# Side-chain substitutions in a minibinder for an archaeal peptidylprolyl isomerase

The target, a peptidylprolyl isomerase from Archaea: MSATKKTAAFLILLLFTFSTPGCLEDLVDEVEMYQGETSTVTMEIVHAESAANATMNYTIEIELYHDAAPNHADSFRKHAQQGNYDNVTFHRVIDDFMIQGGDFQNNDGSGGHAAQWYGYCNGSETTEECSSPSSYTLPDEADNGLLHLPCMLSMAKTSQPNTGGSQFFIMPGDITQHTWLDGVHTIFGKVTSGCEYVTTLSEVATDGNDRPVVPVIIVSATASE

The starting minibinder, 63 residues long: MEVEIKEAFEIGENRYLAHLEYIEDDGSSQYYDAVLTYDEEEDVFYLESGRPATEDDSPADNV

Modelled complex:
């Protein structure tokens, strides 16, 4: 009567009802498919008090989805190109959930902003540029059909619409789908190499505010052409 | 003091992201976003972590 017993019974039933090979292949293909324009960001991450103390780099490659979330992908790529993610931490890490970083202003979740004016200031659509770059926010692009599956890259935001900035989170490789994120947070990419490191980093020791006890530091984020 | 779970999302077996209201004896409220672990055998929630929040916050958010 465990979940595994129910899962096994359903799996056996599915195997009897899915005697044709195409049913399982179709499910896998739907789950994995983004077929639009992409660009790549490579992140070098360390788990150490500083980059100088690190004995290992965790290298991940991120593919950005420019057709699914054009403003999010553009902003993230521009921040990487400008070195704005360099030496920024993953300040909030929750096992079974996600790793979150990209607050280059305060490195604690209270800051960050979009790379340019995308027509929004502090969540409000505007006809003029914000009075400060710190007010740049992204329009939500969460209605793009993508799901928060393992290894997906998504934008952090407040409870208010159109409040994404520079903070992002990555789903670990071993999570179940958290369906309550779908259609709320904008997915704009995926970790295509090194997602096992996202899983490892999601399991580091944290304090009572979910901050890694030993920092998880983005040494560099490099956009390729 | 009373504690009320306003909203919760399961993230794993017996683990939840929750929006909590702490109601003070004077009727005022403080809000927290927390990670809770449910102990099935003792039928209790343990606070794993938490941060101050506002009334309208959600634990899926990042402010």
């Amino acid at each position: 009567m465990s979940a595994t017993k129910k899962t096994a019974a359903f799996l056996i039933l599915l195997l009897f009802t899915f005697s044709t090979p195409g049913c399982l292949e179709d499910l896998v293909d739907e789950v994995e498919m983004y077929q639009g324009e992409t660009s790549t960001v490579t992140m070098e991450i360390v788990h150490a008090e500083s980059a100088a103390n690190a004995t290992m780099n965790y290298t991940i490659e991120i593919e950005l989805y420019h057709d699914a979330a054009p403003n999010h992908a553009d902003s993230f790529r521009k921040h990487a190109q400008q070195g704005n993610y360099d030496n920024v931490t993953f300040h909030r890490v929750i096992d079974d959930f996600m790793i979150q970083g990209g607050d280059f202003q305060n490195n604690d979740g209270s800051g960050g902003h979009a790379a340019q004016w995308y027509g929004y200031c502090n969540g409000s659509e505007t006809t003029e540029e914000c009075s400060s770059p710190s007010s740049y926010t992204l329009p939500d692009e969460a209605d793009n059909g993508l799901l928060h599956l393992p290894c997906m890259l998504s934008m952090a935001k407040t409870s208010q619409p159109n409040t994404g900035g520079s903070q992002f989170f990555i789903m670990p490789g071993d999570i179940t789908q958290h369906t309550w994120l779908d259609g709320v947070h904008t997915i704009f990419g995926k970790v295509t190499s090194g997602c096992e490191y996202v899983t490892t980093l999601s399991e580091v020791a944290t304090d009572g505010n979910d901050r890694p006890v030993v920092p998880v530091i983005i040494v560099s984020a490099t956009a390729s052409e | 003091m009373e504690v009320e779970i306003k909203e919760a999302f399961e993230i794993g077996e017996n683990r939840y992201l929750a929006h909590l209201e702490y109601i003070e004896d004077d009727g005022s409220s403080q809000y927290y976003d927390a990670v809770l672990t449910y102990d099935e055998e003792e039928d209790v929630f343990y606070l794993e972590s938490g941060r101050p929040a506002t009334e309208d916050d959600s634990p899926a958010d990042n402010v």

The site on the target has a nonpolar patch that includes Ile94, Phe97 and the helical residue Trp180. Around it, loops supply polar groups at Asp95 and Asp96, Lys157 to Ser159, His185, and Gly208 to Asp210. The starting binder covers the patch with its strand residues Phe9, Ile11, Leu17 and Val35, while its C-terminal loop runs beside the target's Lys157 loop.

All structures here are computed, and the effect of each substitution is inferred from a prediction of the complex, with nothing measured. Each variant is compared with the template, meaning the best design so far, which at first is the starting sequence.

1. Does Ser49→Phe leave the binder holding the target better or worse than the template? Far worse, by prediction. Ser49, on the binder's fourth strand, rests against target Gly208 and hydrogen-bonds to Asp210. With phenylalanine, no reliable bound arrangement emerges. The ring cannot donate that hydrogen bond and is probably too bulky to sit so close to a polar loop.

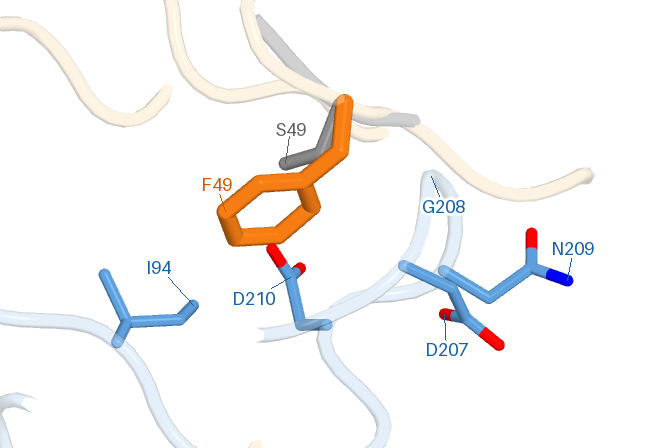
Ser49→Phe laid onto the template's pose, with the old side chain gray, the new one orange and target residues, including Gly208 and Asp210, blue. Each close-up shows one of several predicted models, with close polar atoms joined by dashes; some don't hold up in repeat predictions, and the text doesn't count them.

2. Suppose Phe9→Trp were present: would this be a poorer binder? Yes, it is predicted to be much poorer. Phe9, on the binder's first strand, lies against target Trp180, whereas the variant cannot be placed with confidence. Tryptophan is also aromatic, so its larger size or different shape may be the trouble.

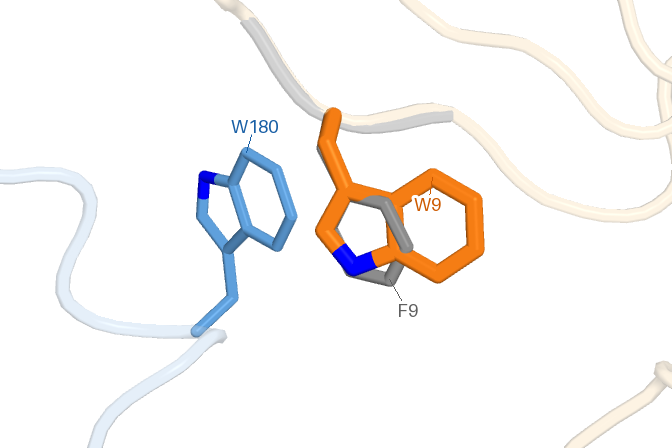
Phe9→Trp on the template's pose, beside target Trp180.

3. If Asn62→Tyr were made, would you call the result stronger or weaker? Neither, as predicted binding is comparable. In the binder's terminal loop, Asn62 touches target Ala156 and Lys157 and hydrogen-bonds to Gln167 and the Lys157 backbone. Tyrosine exchanges all this for packing against target Arg92, which may offset the loss. The template keeps asparagine.

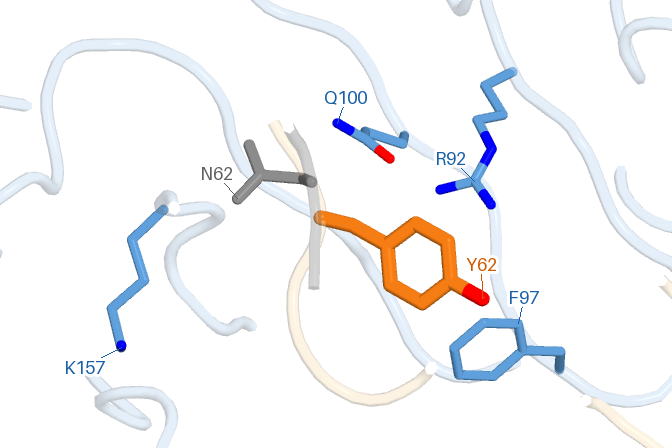
Asn62→Tyr near target Arg92 and Lys157, with the template laid onto the variant's pose.

4. Were the binder to carry Ala60→Tyr, how would it fare? It is expected to fare far worse than the template. The binder's loop residue Ala60 nestles against target Trp180 while its backbone hydrogen-bonds to His185. The tyrosine variant finds no convincing fit, plausibly because a backbone held this close leaves little room for a ring.

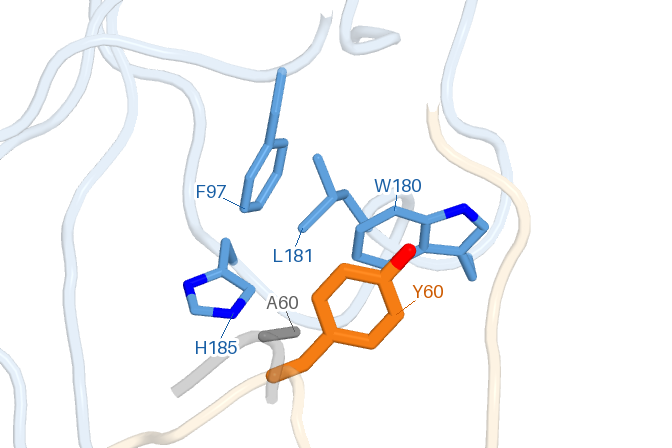
Ala60→Tyr on the template's pose, near target Phe97, Trp180 and His185.

5. Does Ala60→Ser leave the binder gripping the target better or worse than the template? Far worse, in the prediction. Alanine's contacts with target Trp180 and His185 give way to an uncertain placement. Serine adds little bulk, so polarity probably matters too: burying a hydroxyl against a nonpolar surface is costly without a partner for it.

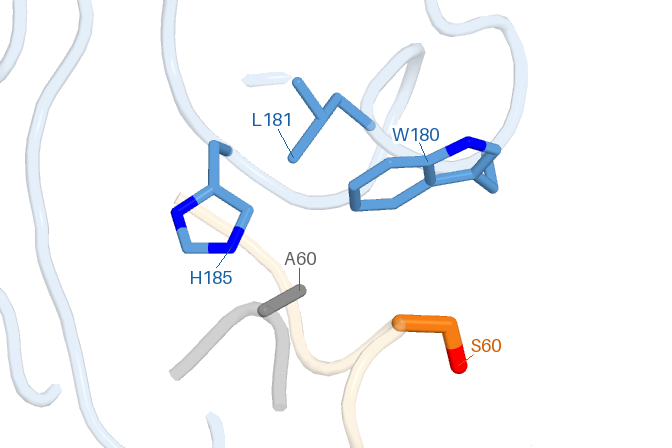
Ala60→Ser on the template's pose, near target Trp180, Leu181 and His185.

6. Suppose the binder had Asp56→Leu: would it bind more poorly? Yes, modelled binding is much poorer. Binder Asp56, in the loop, only grazes target Ser159, yet the leucine variant has no dependable pose. So slight a contact does not explain the result, though aspartate may help shape the loop.

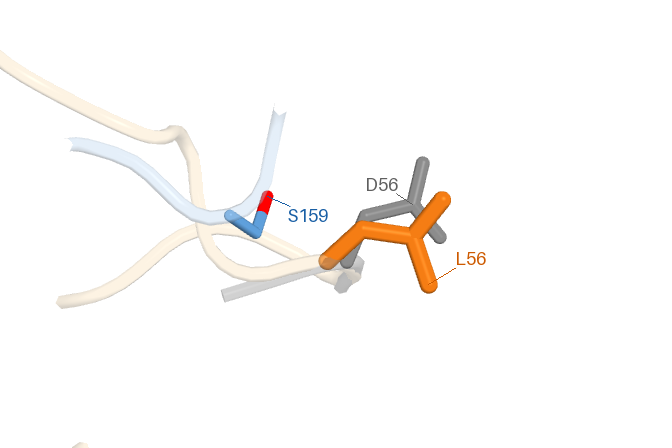
Asp56→Leu on the template's pose, near target Ser159.

7. Would you expect a stronger or weaker binder from Asp61→Asn? A far stronger one is predicted, and it becomes the template. In the binder's loop, Asp61 touches target Thr158 and Ser159 and hydrogen-bonds to the Ser159 backbone. Asn61 stays against Ser159 and bonds through its own backbone to target Lys157. Elsewhere, binder Asp57 gains a hydrogen bond to target Ser159, and binder Ile11 and Asn62 meet target Asp96 and Thr158, respectively. Removing the charge while keeping the shape may let the loop settle more favorably.

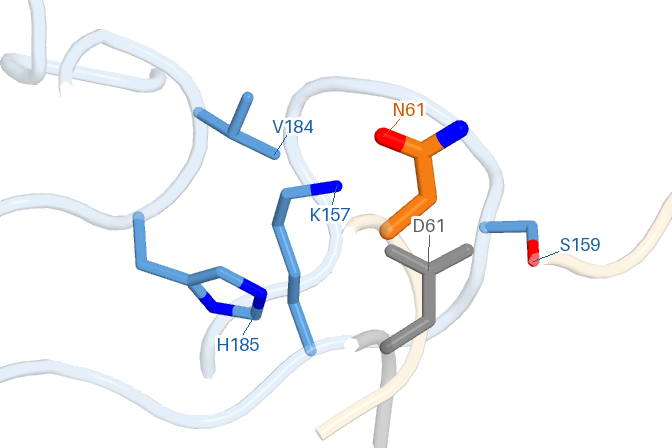
Asp61→Asn near target Lys157 and Ser159, with the earlier binder laid onto the variant's pose.

8. How would a binder carrying Asp57→Arg compare with this new template? It is computed to be far worse. The binder's Asp57 hydrogen-bonds to target Ser159, and with arginine the complex is poorly defined. A short hydrogen-bond acceptor has become a long, positive donor, which probably cannot reproduce that link.

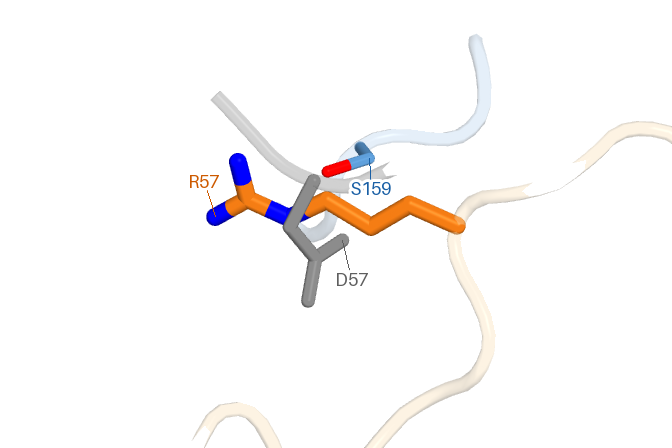
Asp57→Arg on the template's pose, beside target Ser159.

9. With Asp57→Met, does the binder hold the target better or worse than the template does? Far worse, as modelled. Methionine is a poor hydrogen-bond partner for target Ser159, and no trustworthy pose results. Since an uncharged replacement also suffers, losing the aspartate is a likelier common cause than adding positive charge.

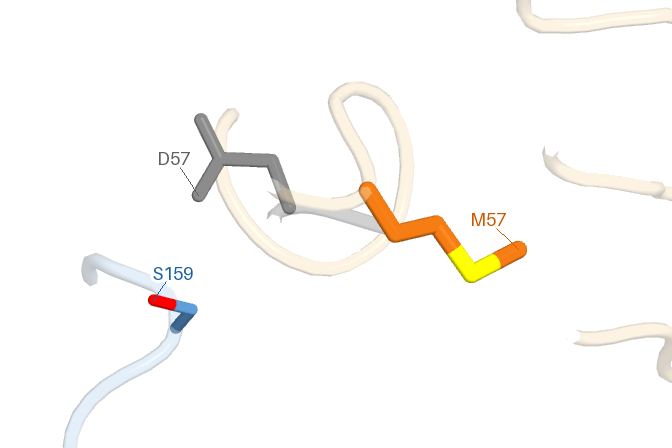
Asp57→Met with target Ser159.

10. Suppose Ile11→Arg were introduced: would binding suffer? Yes, severely, according to the prediction. From the binder's first strand, Ile11 contacts target Asp96, His178 and Trp180. Arginine could in principle pair with Asp96, but the variant's position on the target is unresolved. The neighboring rings seem to need a compact nonpolar partner.

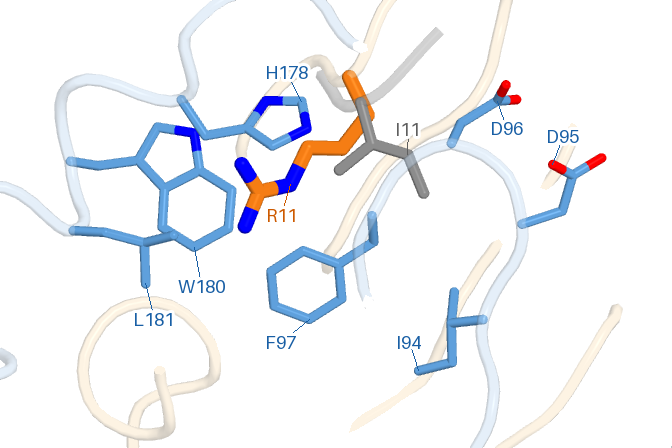
Ile11→Arg on the template's pose, among target Asp96, Phe97, His178 and Trp180.

11. If Asn62→Tyr were made now, beside Asn61, would the binder be stronger or weaker? Much weaker, by prediction. In this template, binder Asn62 leans on target Thr158. Tyrosine again goes to target Arg92, and binder Asn61 picks up Thr158 but loses its backbone bond to target Lys157. Binder Ile11 also parts from target Asp96 and Trp180. A substitution that is neutral in one sequence can be costly in another, here perhaps by disturbing the arrangement that comes with Asn61.

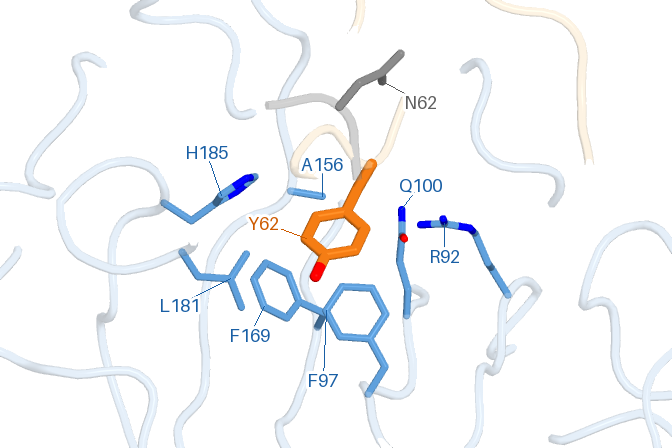
Asn62→Tyr near target Arg92, Phe97 and Ala156, with the template laid onto the variant's pose.

12. Were the binder to carry Tyr16→Phe, how would it fare? Predicted binding is on par with the template, which stays unchanged. Neither residue at this second-strand position makes steady contact with the target, and the hydroxyl appears dispensable when the ring remains.

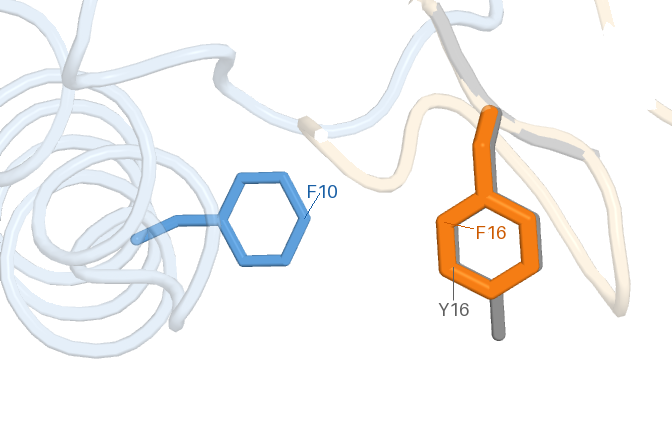
Tyr16→Phe, with target Phe10 drawn.

13. Does Phe45→Ala leave the binder engaging the target better or worse than the template? It is predicted to do far worse. Neither side chain on the binder's fourth strand consistently reaches the target, but other contacts change. Binder Asp57 and Asn61 lose their hydrogen bonds to target Ser159 and Lys157, binder Ile11 trades target Asp96 for Phe97, and binder Arg51 comes against target Arg92. The ring may support the binder's own fold and so position the interface indirectly.

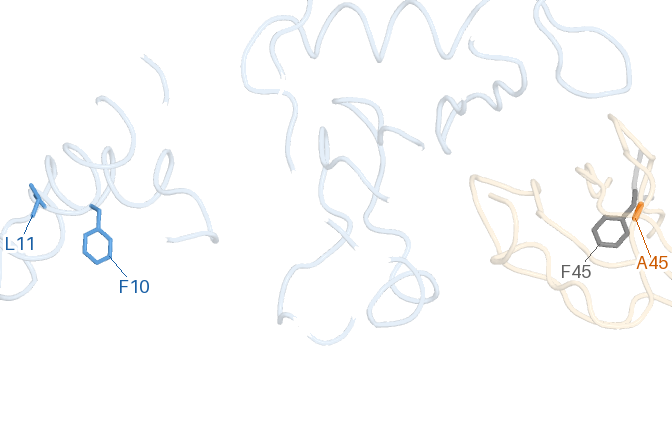
Phe45→Ala, with target Phe10 and Leu11 drawn.

14. Suppose Gly12→Lys were present: would this be a poorer binder? No, a better one is predicted, and it becomes the template. Gly12, on the binder's first strand, scarcely reaches target Asp96. Lysine lies against that aspartate and forms a salt bridge with it, while binder Asn61 gains a backbone-to-backbone hydrogen bond with target Ser159. The charge pair probably helps because it is added without giving up a nonpolar side chain.

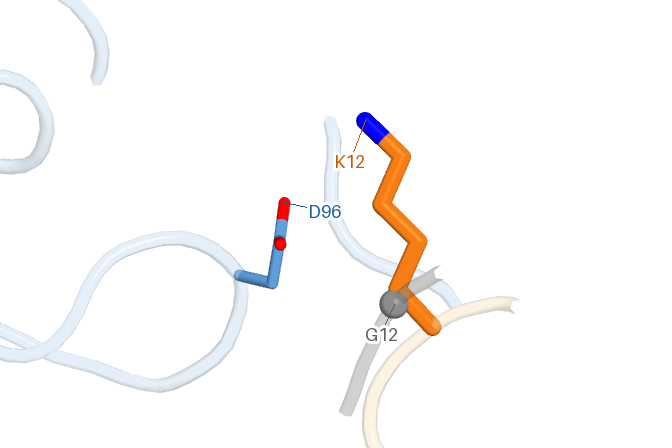
Gly12→Lys beside target Asp96.

15. If Ala60→Leu were made, would you call the result stronger or weaker? Far weaker, as computed. Leucine retains alanine's packing against target Trp180 and the backbone bond to His185, but neighboring binder Asn61 loses its backbone bond to target Lys157. Extra bulk may displace the loop. Taken with tyrosine and serine, this suggests that position 60 needs to be both small and nonpolar.

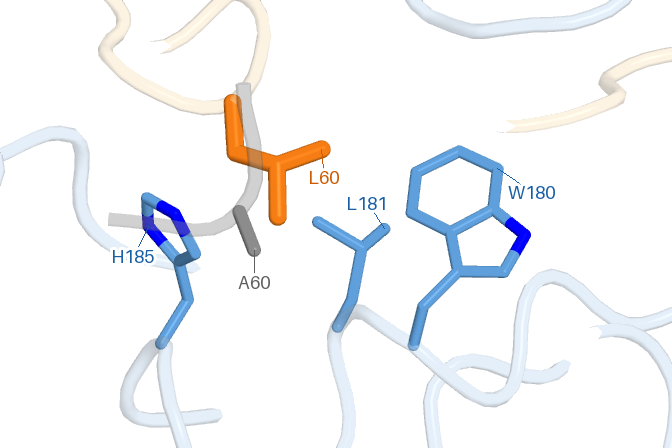
Ala60→Leu near target Trp180, Leu181 and His185.

16. How would a binder with Tyr46→Trp fare against the template? It is expected to bind far worse. Neither residue at this fourth-strand position has a lasting target contact, yet the binder shifts. Its Asn61 and Asn62 gain contacts along target Ala156 to Thr158, while its Asp57 and Asn61 lose their hydrogen bonds to that loop. The contacts do not reveal how the larger ring causes the shift.

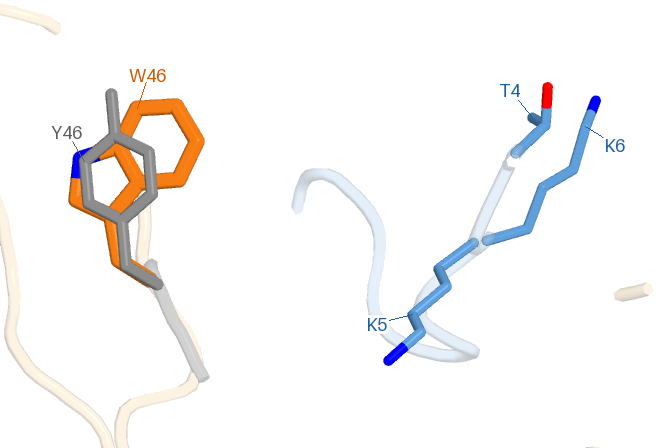
Tyr46→Trp, with target Thr4, Lys5 and Lys6 drawn.

17. With Ile11→Lys, does the binder hold the target better or worse than the template does? Far worse, by prediction. Binder Ile11 now contacts target Asp96, Phe97, His178 and Trp180. Lysine instead touches target Ile94, hydrogen-bonds to the Asp95 backbone and forms a salt bridge with Asp96. Meanwhile, binder Arg15 and Asn61 lose hydrogen bonds to target Asp95 and Lys157, and binder Ala60 leaves target Trp180. As with arginine, positive charge here seems a poor exchange for packing against the rings.

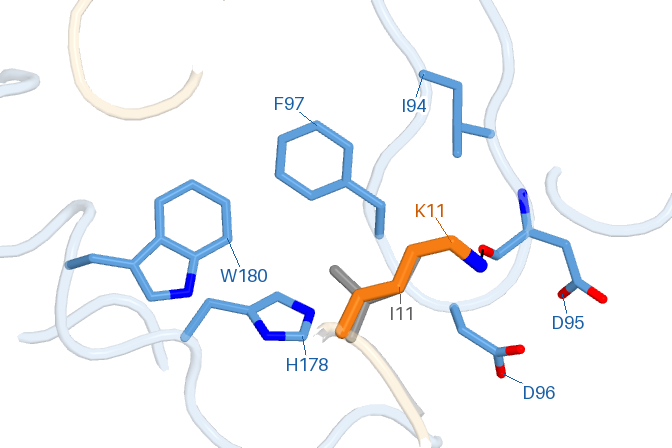
Ile11→Lys among target Ile94, Asp95, Asp96 and Trp180.

18. Suppose Val63→Tyr were present: would binding be poorer? Yes, it is modelled as poorer. In this template, the binder's terminal Val63 sits against target Phe97, Phe169 and His185 and shares a backbone hydrogen bond with Lys157. Tyrosine lies instead against target Gly109, Lys157 and Thr158, and the pose moves. Binder Asn61 and Asn62 gain some packing, but binder Asp57 and Asn61 lose their hydrogen bonds to the target. Tyrosine may be too large for the aromatic recess that valine occupies.

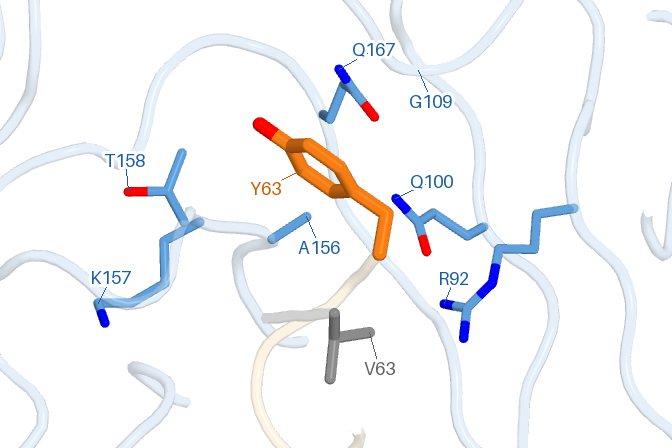
Val63→Tyr near target Gly109, Lys157 and Thr158.

The best design overall carries Asp61→Asn and Gly12→Lys, has a confidently modelled interface, and is predicted to bind far better than the start: MEVEIKEAFEIKENRYLAHLEYIEDDGSSQYYDAVLTYDEEEDVFYLESGRPATEDDSPANNV

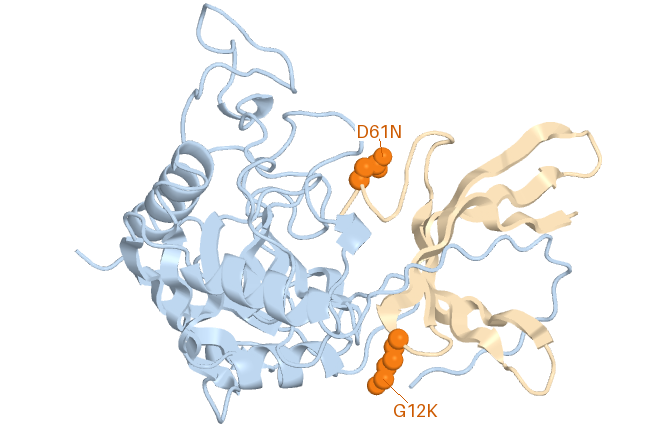
The whole final complex, with the target pale blue, the binder pale orange and the side chains from Gly12→Lys and Asp61→Asn as orange spheres.

Against this target, the predictions favor a closely fitted nonpolar center. Binder Phe9, Ile11, Leu17, Val35 and Ala60 cover the target's Ile94, Phe97 and Trp180, and a compact Val63 reaches target Phe169 and His185. Positive charge suits the edge, where binder Lys12 and Arg15 pair with target Asp96. Short polar side chains suit the other target loops: binder Ser49 bonds to target Asp210, with the Gly50 backbone holding target Gly208, while binder Asp57 and a neutral Asn61 secure target Ser159 and Lys157.

The predictions disfavor positive charge at binder position 11, larger rings at 9, 46, 49 and 63, added bulk or polarity at 60, and tyrosine at 62 once Asn61 is present. They also favor keeping binder Phe45 and Asp56, despite little direct contact, and preserving the hydrogen bonds of the terminal loop, whose loss recurs among the lower-ranked variants.